# Minibinder variants against a YqaJ domain protein

The binder covered a mostly helical face of a YqaJ viral recombinase domain-containing protein from Polyphaga. Aromatic and aliphatic side chains lined the target's C-terminal helical stretch, beside a more polar helix and charged strands and loops. The binder had 87 residues and four helices.

Target sequence: MEVYSTGLWLEECGYIGASPDGFVAEDALIEVKCPYKYKSVSLEDALRNDKTYIIYKNEEGDTTVNTKHVYWDQIQGQLHITNKEKCFLVVWTPAECEIVEIPKYEEWEENMDLLKTFYLEKFIPYITNMKA

Starting binder: QERAAELSELQSRMARVQAELQDKRDEFEDRLDAEDDDGDEDDFEEAAEEFFNSLPPDLLELFKDGGISPKLFMAFIASLPYAFPLQ

Predicted complex (target, then binder):
């Protein structure tokens, strides 16, 4: 990780709830996670020794996505609602940075009927009927 | 005129609920990323359930009545800003 690259990430990633336009923004989302629990260790060691985070290192040393983590469902929900094809997940610590591409999982779309139905039949009516 | 006022009120209500949910999501994620006592699969379900149950009672009942599990609730709140972008 170079100072220039870190500076670029800070300026553009300083909009972490909102990706900038361009090539990545057209078909991709960006999500940054800063796990405090890993701040005092090597990120590579943490990901190799802890298989429960959103990403981890498998036995072959490859970075793998943990689809049981709640962050995976958050990212899939965002990809399906925005109709984007992938998310660049940035896991950042003071010492290291890991970037993983998480593609839209097409079978996750099966959850969208329930979410859309809930949105239209429960959530919107709740908003229209709530009292200020 | 009346329709415009009704739409503005609806947008204000949506913004208020969305802000509350995003604040609670931020608090949950801060705790999840700060410490991890156990680190197995059941801990994520318990953490998501704890967050889900921390909602105001009327919202919690709404999600439960809609059949929304804690994990799908996490996906819903993460997607909500994209469905209704705040101005």
């Amino acid at each position: 990780m170079e100072v220039y690259s870190t500076g670029l990430w800070l300026e553009e990633c300083g909009y972490i709830g909102a990706s900038p336009d361009g090539f990545v923004a057209e078909d991709a989302l960006i999500e940054v996670k800063c796990p405090y629990k890993y701040k005092s260790v090597s990120l590579e060691d943490a990901l190799r020794n802890d298989k429960t985070y959103i990403i981890y290192k498998n036995e072959e040393g490859d970075t793998t996505v943990n689809t049981k983590h709640v962050y995976w469902d958050q990212i899939q929900g965002q990809l399906h609602i925005t109709n984007k094809e992938k998310c660049f997940l940035v896991v950042w610590t003071p010492a290291e940075c890991e970037i993983v591409e998480i593609p839209k999982y097409e079978e996750w779309e099966e959850n969208m009927d329930l979410l859309k139905t809930f949105y239209l039949e429960k959530f919107i009516p709740y908003i229209t009927n709530m009292k200020a | 005129q009346e329709r415009a006022a009704e739409l503005s009120e609806l947008q204000s209500r949506m913004a208020r609920v969305q802000a509350e949910l995003q604040d609670k999501r931020d608090e949950f994620e801060d705790r999840l990323d700060a410490e991890d006592d156990d680190g197995d699969e059941d801990d994520f379900e318990e953490a998501a359930e704890e967050f889900f149950n921390s909602l105001p009672p009327d919202l919690l009942e709404l999600f439960k009545d809609g059949g929304i599990s804690p994990k799908l609730f996490m996906a819903f709140i993460a997607s909500l800003p994209y469905a209704f972008p705040l101005q």

All structures and binding outcomes here came from computation, and none was measured. Each variant was built on the baseline, the best design up to that point, and compared with it.

## The target's C-terminal stretch and its surroundings

L59S replaced a leucine in binder helix 3 that packed against target Y126. With this substitution, the binder was predicted to hold the target less avidly. Serine only grazed Y126, and neighbouring binder D58 lost its hydrogen bond to that tyrosine. A short polar side chain probably covered the ring too poorly.

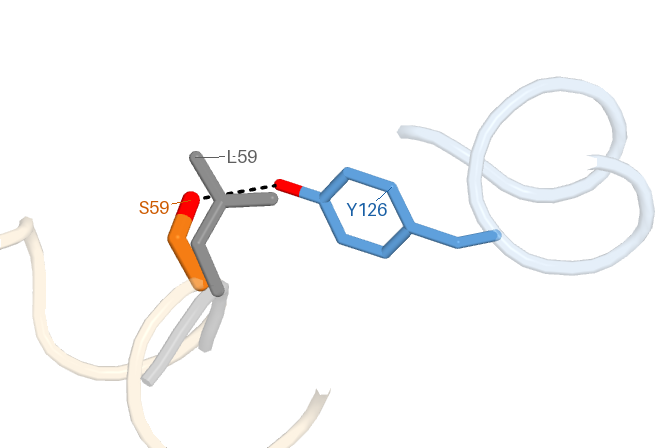
L59S beside target Y126, with the old side chain in gray, the new one in orange and the target in blue. These views use one predicted model apiece and draw its polar contacts as dashes; the text follows the consensus of the predictions, so the two can differ.

E9N changed a helix 1 glutamate that lay just within reach of target A132. The modelled complex was about as tight as the baseline's, and the substitution was not kept. Asparagine made the same marginal contact, suggesting that the charge here mattered little.

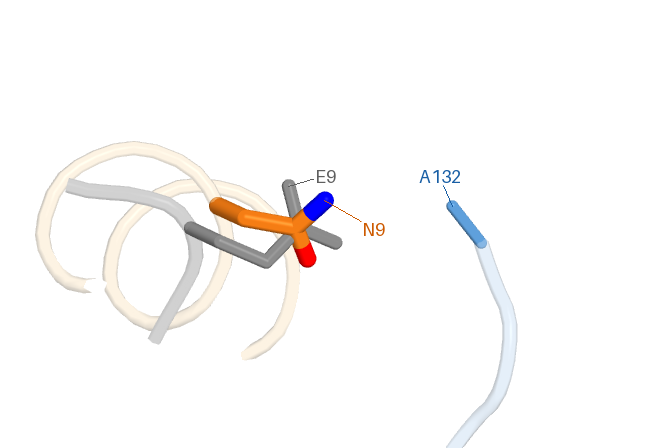
E9N near target A132.

R25E and L72F came together. Binder R25, in helix 1, formed a salt bridge with target E31 while sitting near the like-charged K33; L72, in helix 4, packed on target W108 and N111. The variant was expected to bind less tightly than the baseline. E25 hydrogen-bonded to target Q74 and F72 additionally reached target L114, but the salt bridge vanished, as did hydrogen bonds from binder A78 and S79. The charge reversal, the bulkier ring or both could have been responsible.

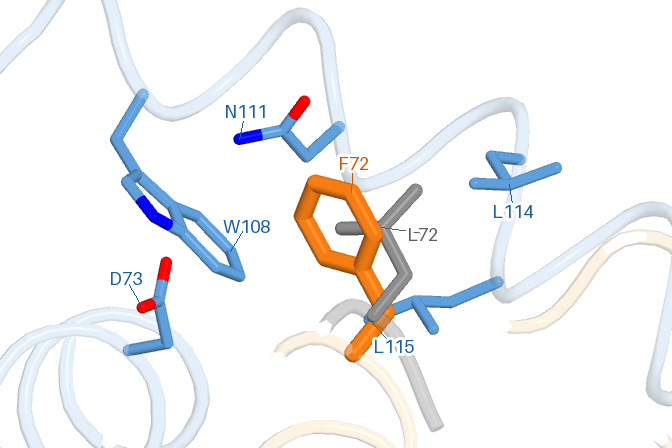
L72F among target D73, W108, N111, L114 and L115.

L62D altered a helix 3 leucine nestled among target F118, K122, F123 and Y126. Of the two designs, the baseline was by far the better predicted binder. The variant could not be placed reliably on the target. Burying a carboxylate among aromatic rings probably cost more than the nearby lysine could repay.

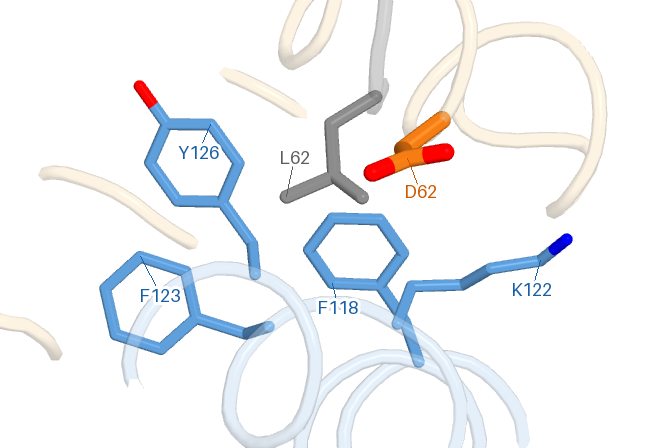
L62D with target F118, K122, F123 and Y126.

F63Y added a hydroxyl to a helix 3 phenylalanine that rested on target F118. Predicted binding went up, and this variant became the baseline. The tyrosine itself had no consistent target contact. Elsewhere, binder D65 gained packing and a backbone hydrogen bond with target K122, and binder V17 reached target Y126, although binder K71 lost its salt bridge to target D73. The benefit may have come indirectly, through a resettling of nearby residues.

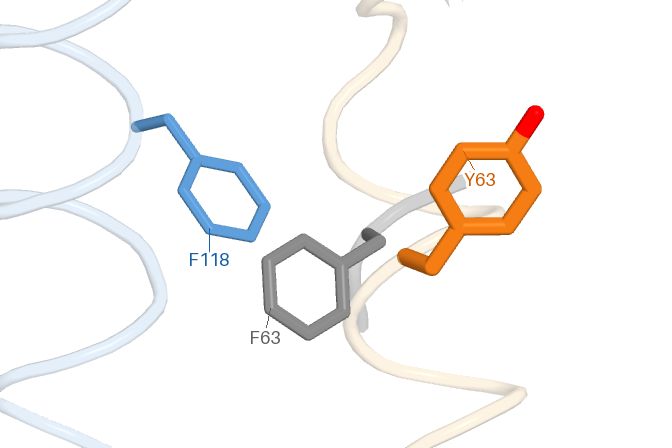
F63Y beside target F118.

L62F returned to the leucine enclosed by target F118, K122, F123 and Y126. Modelled in complex, the variant appeared to be a weaker binder. Phenylalanine touched the same residues, while binder L72 lost contact with target L114. Together with the aspartate result, this suggested that the site favored leucine's shape as well as its hydrophobicity.

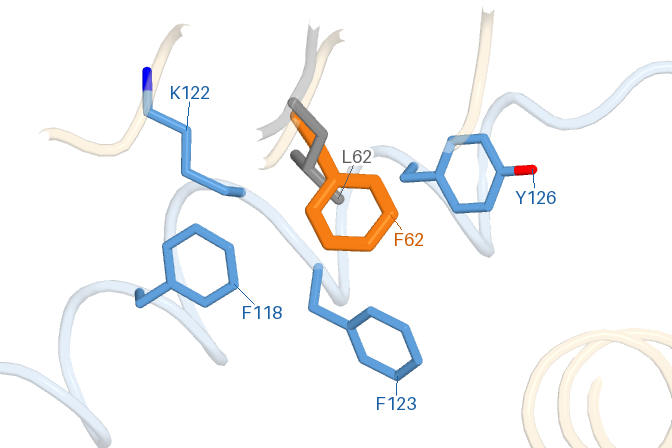
L62F among target F118, K122, F123 and Y126.

## Helix 4 and the adjoining surfaces

L72W and S79Q both fell in helix 4. L72 packed on target W108, N111, L114 and L115, while S79 hydrogen-bonded to the backbone of target G77 and Q78 and touched I81. With this pair, the binder was predicted to bind far less avidly. Its pose shifted: W72 kept only target N111 and L114, Q79 bonded to the backbone of target Q74, and the salt bridges to target E31 and K33 broke. One or both larger side chains probably displaced the helix.

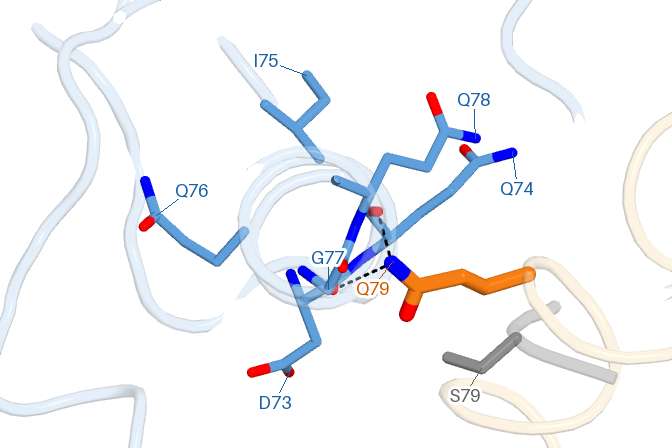
S79Q near target Q74, G77 and Q78, with the old binder laid onto the new pose.

M74A and A75L changed adjacent helix 4 residues, the methionine lying on target V70 and the alanine against target D73 and W108. The complex was computed to be much looser than the baseline's, and no trustworthy pose emerged. Leucine may have overfilled a tight space, though the lost methionine packing could also have contributed.

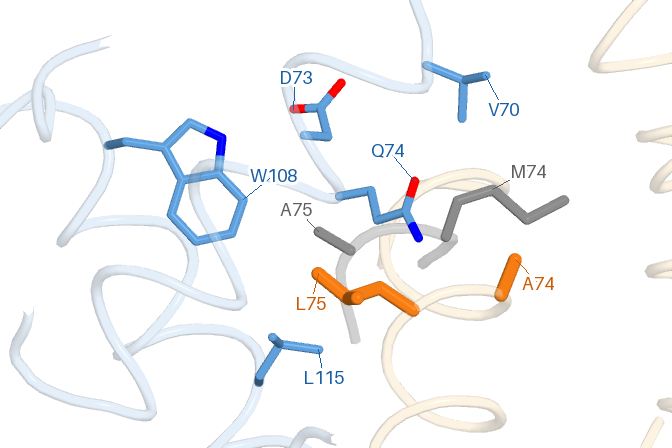
M74A and A75L with target V70, D73, Q74, W108 and L115.

R13K, D37G and A83L were introduced together. In helix 1, R13 packed on target I127 and M130 and hydrogen-bonded to the backbone of I127, T128 and M130. Binder loop residue D37 had no stable contact, and A83, at the end of helix 4, only brushed target I81. The variant was expected to bind more tightly, and all three substitutions were carried forward.

K13 kept the packing and the bonds to target T128 and M130, and also reached A132. G37 grazed target K37. L83 packed on target I81 and Y119, with a backbone hydrogen bond to Y119, while binder R16 gained a bond to the backbone of target K131. Fuller hydrophobic packing at position 83 was a plausible reason, but no substitution was tested alone.

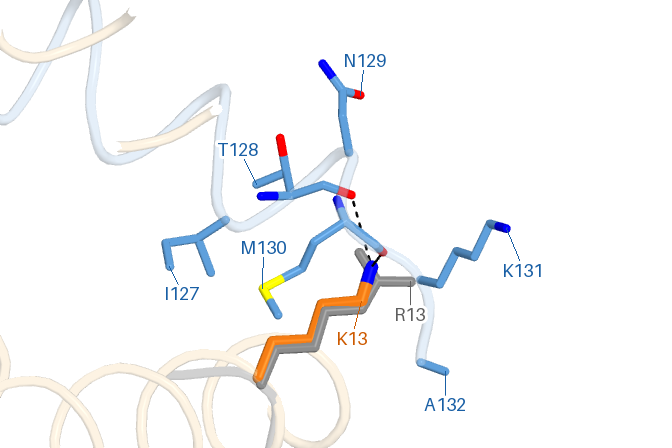
R13K along target I127, T128, M130, K131 and A132.

L59R, L62E and Y63S changed the face of helix 3. L59 lay on target F123 and Y126, L62 on target F118, K122 and Y126, and Y63 at the fringe of target F118. Between baseline and variant, the prediction strongly favored the baseline. No dependable binding arrangement was found. Charges facing an aromatic patch were the likely difficulty, consistent with L62D, although the individual effects could not be separated.

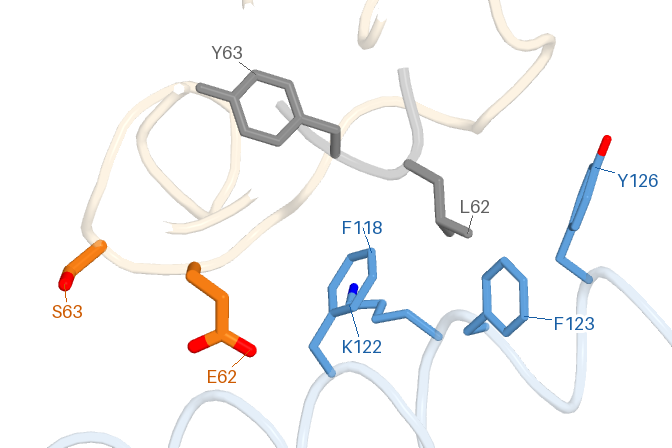
L62E and Y63S near target F118, K122, F123 and Y126, with the variant laid onto the earlier design's pose.

A75V and F84M enlarged the alanine facing target D73 and W108 and replaced a binder loop residue that skimmed target Y119. Computed binding went down. V75 added contacts with target Q74 and L115, and M84 remained marginal, but binder L21 and L59 came off target F123 and binder F28 came off target V70. As with A75L, extra bulk may have disturbed the seating of helix 4, though both were tried only with a second substitution.

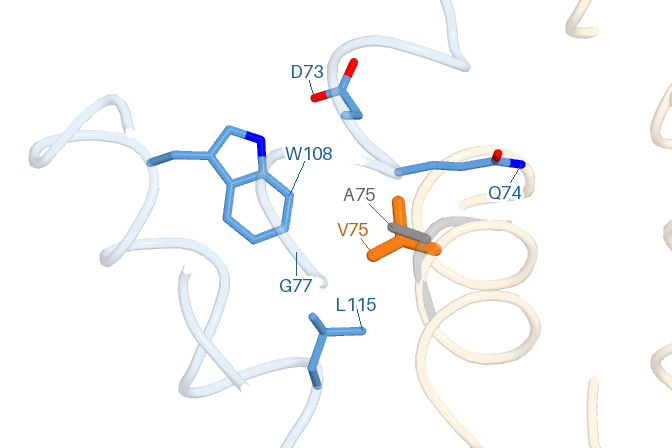
A75V among target D73, Q74, G77, W108 and L115.

A78L enlarged a helix 4 alanine that packed on target Q74 and made a backbone hydrogen bond to target Q78. In the model, this variant looked a much weaker binder. Leucine retained both contacts, yet helix 1 lost the packing of V17 and L21 on target F123 and the salt bridge from R25 to target E31. The larger side chain apparently could not fit without loosening other parts of the interface.

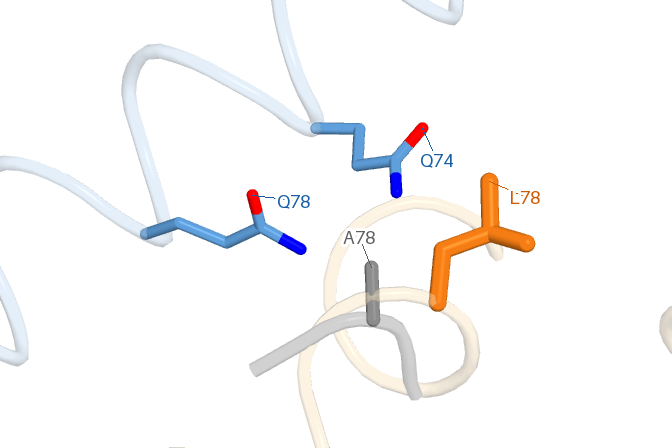
A78L against target Q74 and Q78.

## Flanking contacts and the rim

K13S and L59M were paired. K13 packed on target I127, M130 and A132 and bonded to the backbone of T128 and M130; L59 covered target F123 and Y126. With these substitutions, the binder was predicted to bind much as before, so the baseline stood. S13 gave up the hydrogen bonds and nearly all the packing. M59 stayed on target Y126, and binder D58 regained its bond to that tyrosine. Unless the changes offset each other, position 13 mattered less than its contacts implied, and methionine supplied the nonpolar cover that serine at 59 had not.

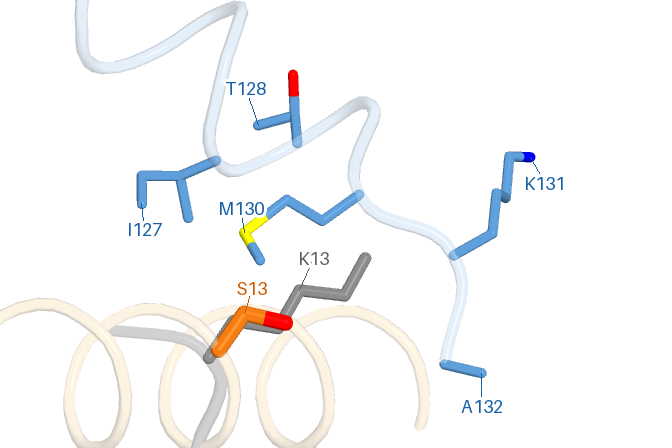
K13S beside target I127, T128, M130, K131 and A132.

The next variant combined F44L, Y82F and L83E. F44, in helix 2, touched target V70. Y82 packed on target F23, Q78 and T82 and hydrogen-bonded to the backbone of target D21, while L83 lay on target I81 and Y119. The predicted complex was far looser than the baseline's. L44 touched target T52 instead, and neither F82 nor E83 held a lasting contact. A charge at the hydrophobic site of position 83 may have dislodged the end of helix 4, but the other substitutions could have shared the blame.

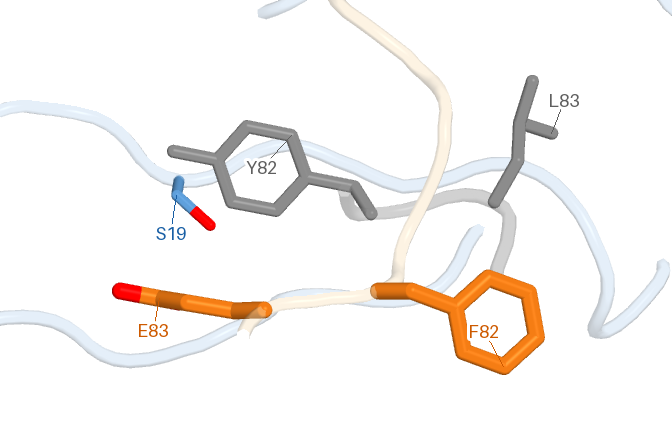
Y82F and L83E near target S19, with the old binder laid onto the new pose.

Q1S and E45D changed the binder's N-terminus and a helix 2 residue, neither in regular contact with the target. The variant was expected to bind more tightly and became the baseline. Both new residues also stayed clear of the target, and hydrogen bonds from binder D38 to target T52 and binder Y82 to target D21 disappeared. The contacts did not explain the gain.

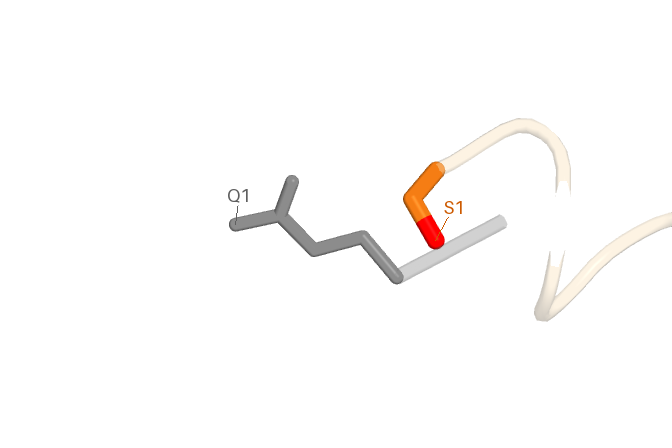
Q1S, with no target residue close enough to be drawn.

L72H and M74L altered the leucine on target W108, L114 and L115 and the methionine on target V70. Neither variant nor baseline was the clearly better predicted binder, and the pair was not kept. H72 touched target N111 and L114, and L74 preserved the V70 contact. Position 72 thus seemed to tolerate some polarity, at least in this pairing.

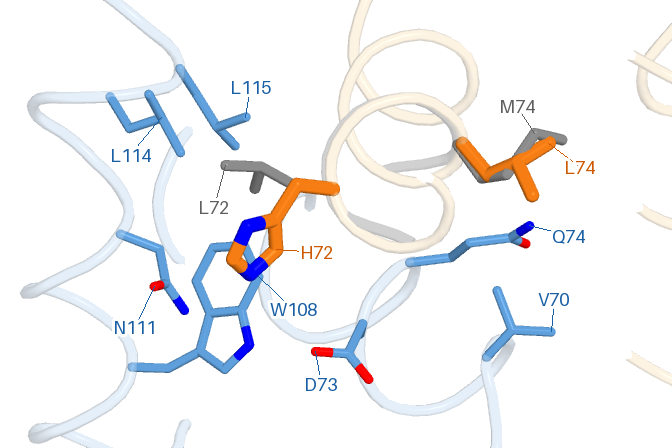
L72H and M74L with target V70, D73, Q74, W108, N111, L114 and L115.

## The whole interface

The best design carried Q1S, R13K, D37G, E45D, F63Y and A83L. It was predicted to bind far better than the starting design, with a confidently modelled interface.

Final binder: SERAAELSELQSKMARVQAELQDKRDEFEDRLDAEDGDGDEDDFDEAAEEFFNSLPPDLLELYKDGGISPKLFMAFIASLPYLFPLQ

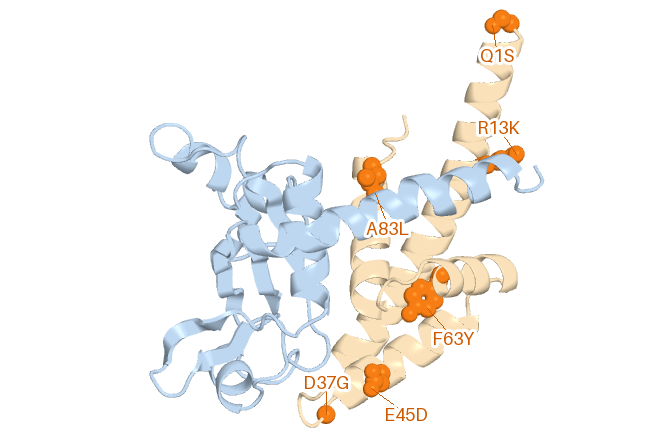
The final complex, with the target in pale blue, the binder in pale orange and side chains that differ from the start as orange spheres.

The predictions favored well-fitted nonpolar side chains over target F118, F123 and Y126: leucine at binder position 62, and leucine or perhaps methionine at 59. Binder M14, V17, L21, F76 and L80 also covered target F123, though they were never varied. Tyrosine was preferred to phenylalanine at 63, apparently indirectly.

Along helix 4, the models favored alanine at 78 and probably at 75. Evidence from combined substitutions also supported a medium-sized residue at 72, serine at 79 and leucine at 83 against target I81 and Y119. The salt bridges from binder R25 and E29 to target E31 and K33 appeared worth preserving, whereas positions 9 and perhaps 13 were permissive. The predictions argued against charge at 62 and probably at 59 and 83, and against extra bulk where helix 4 lay close to the target, even when that bulk added contacts.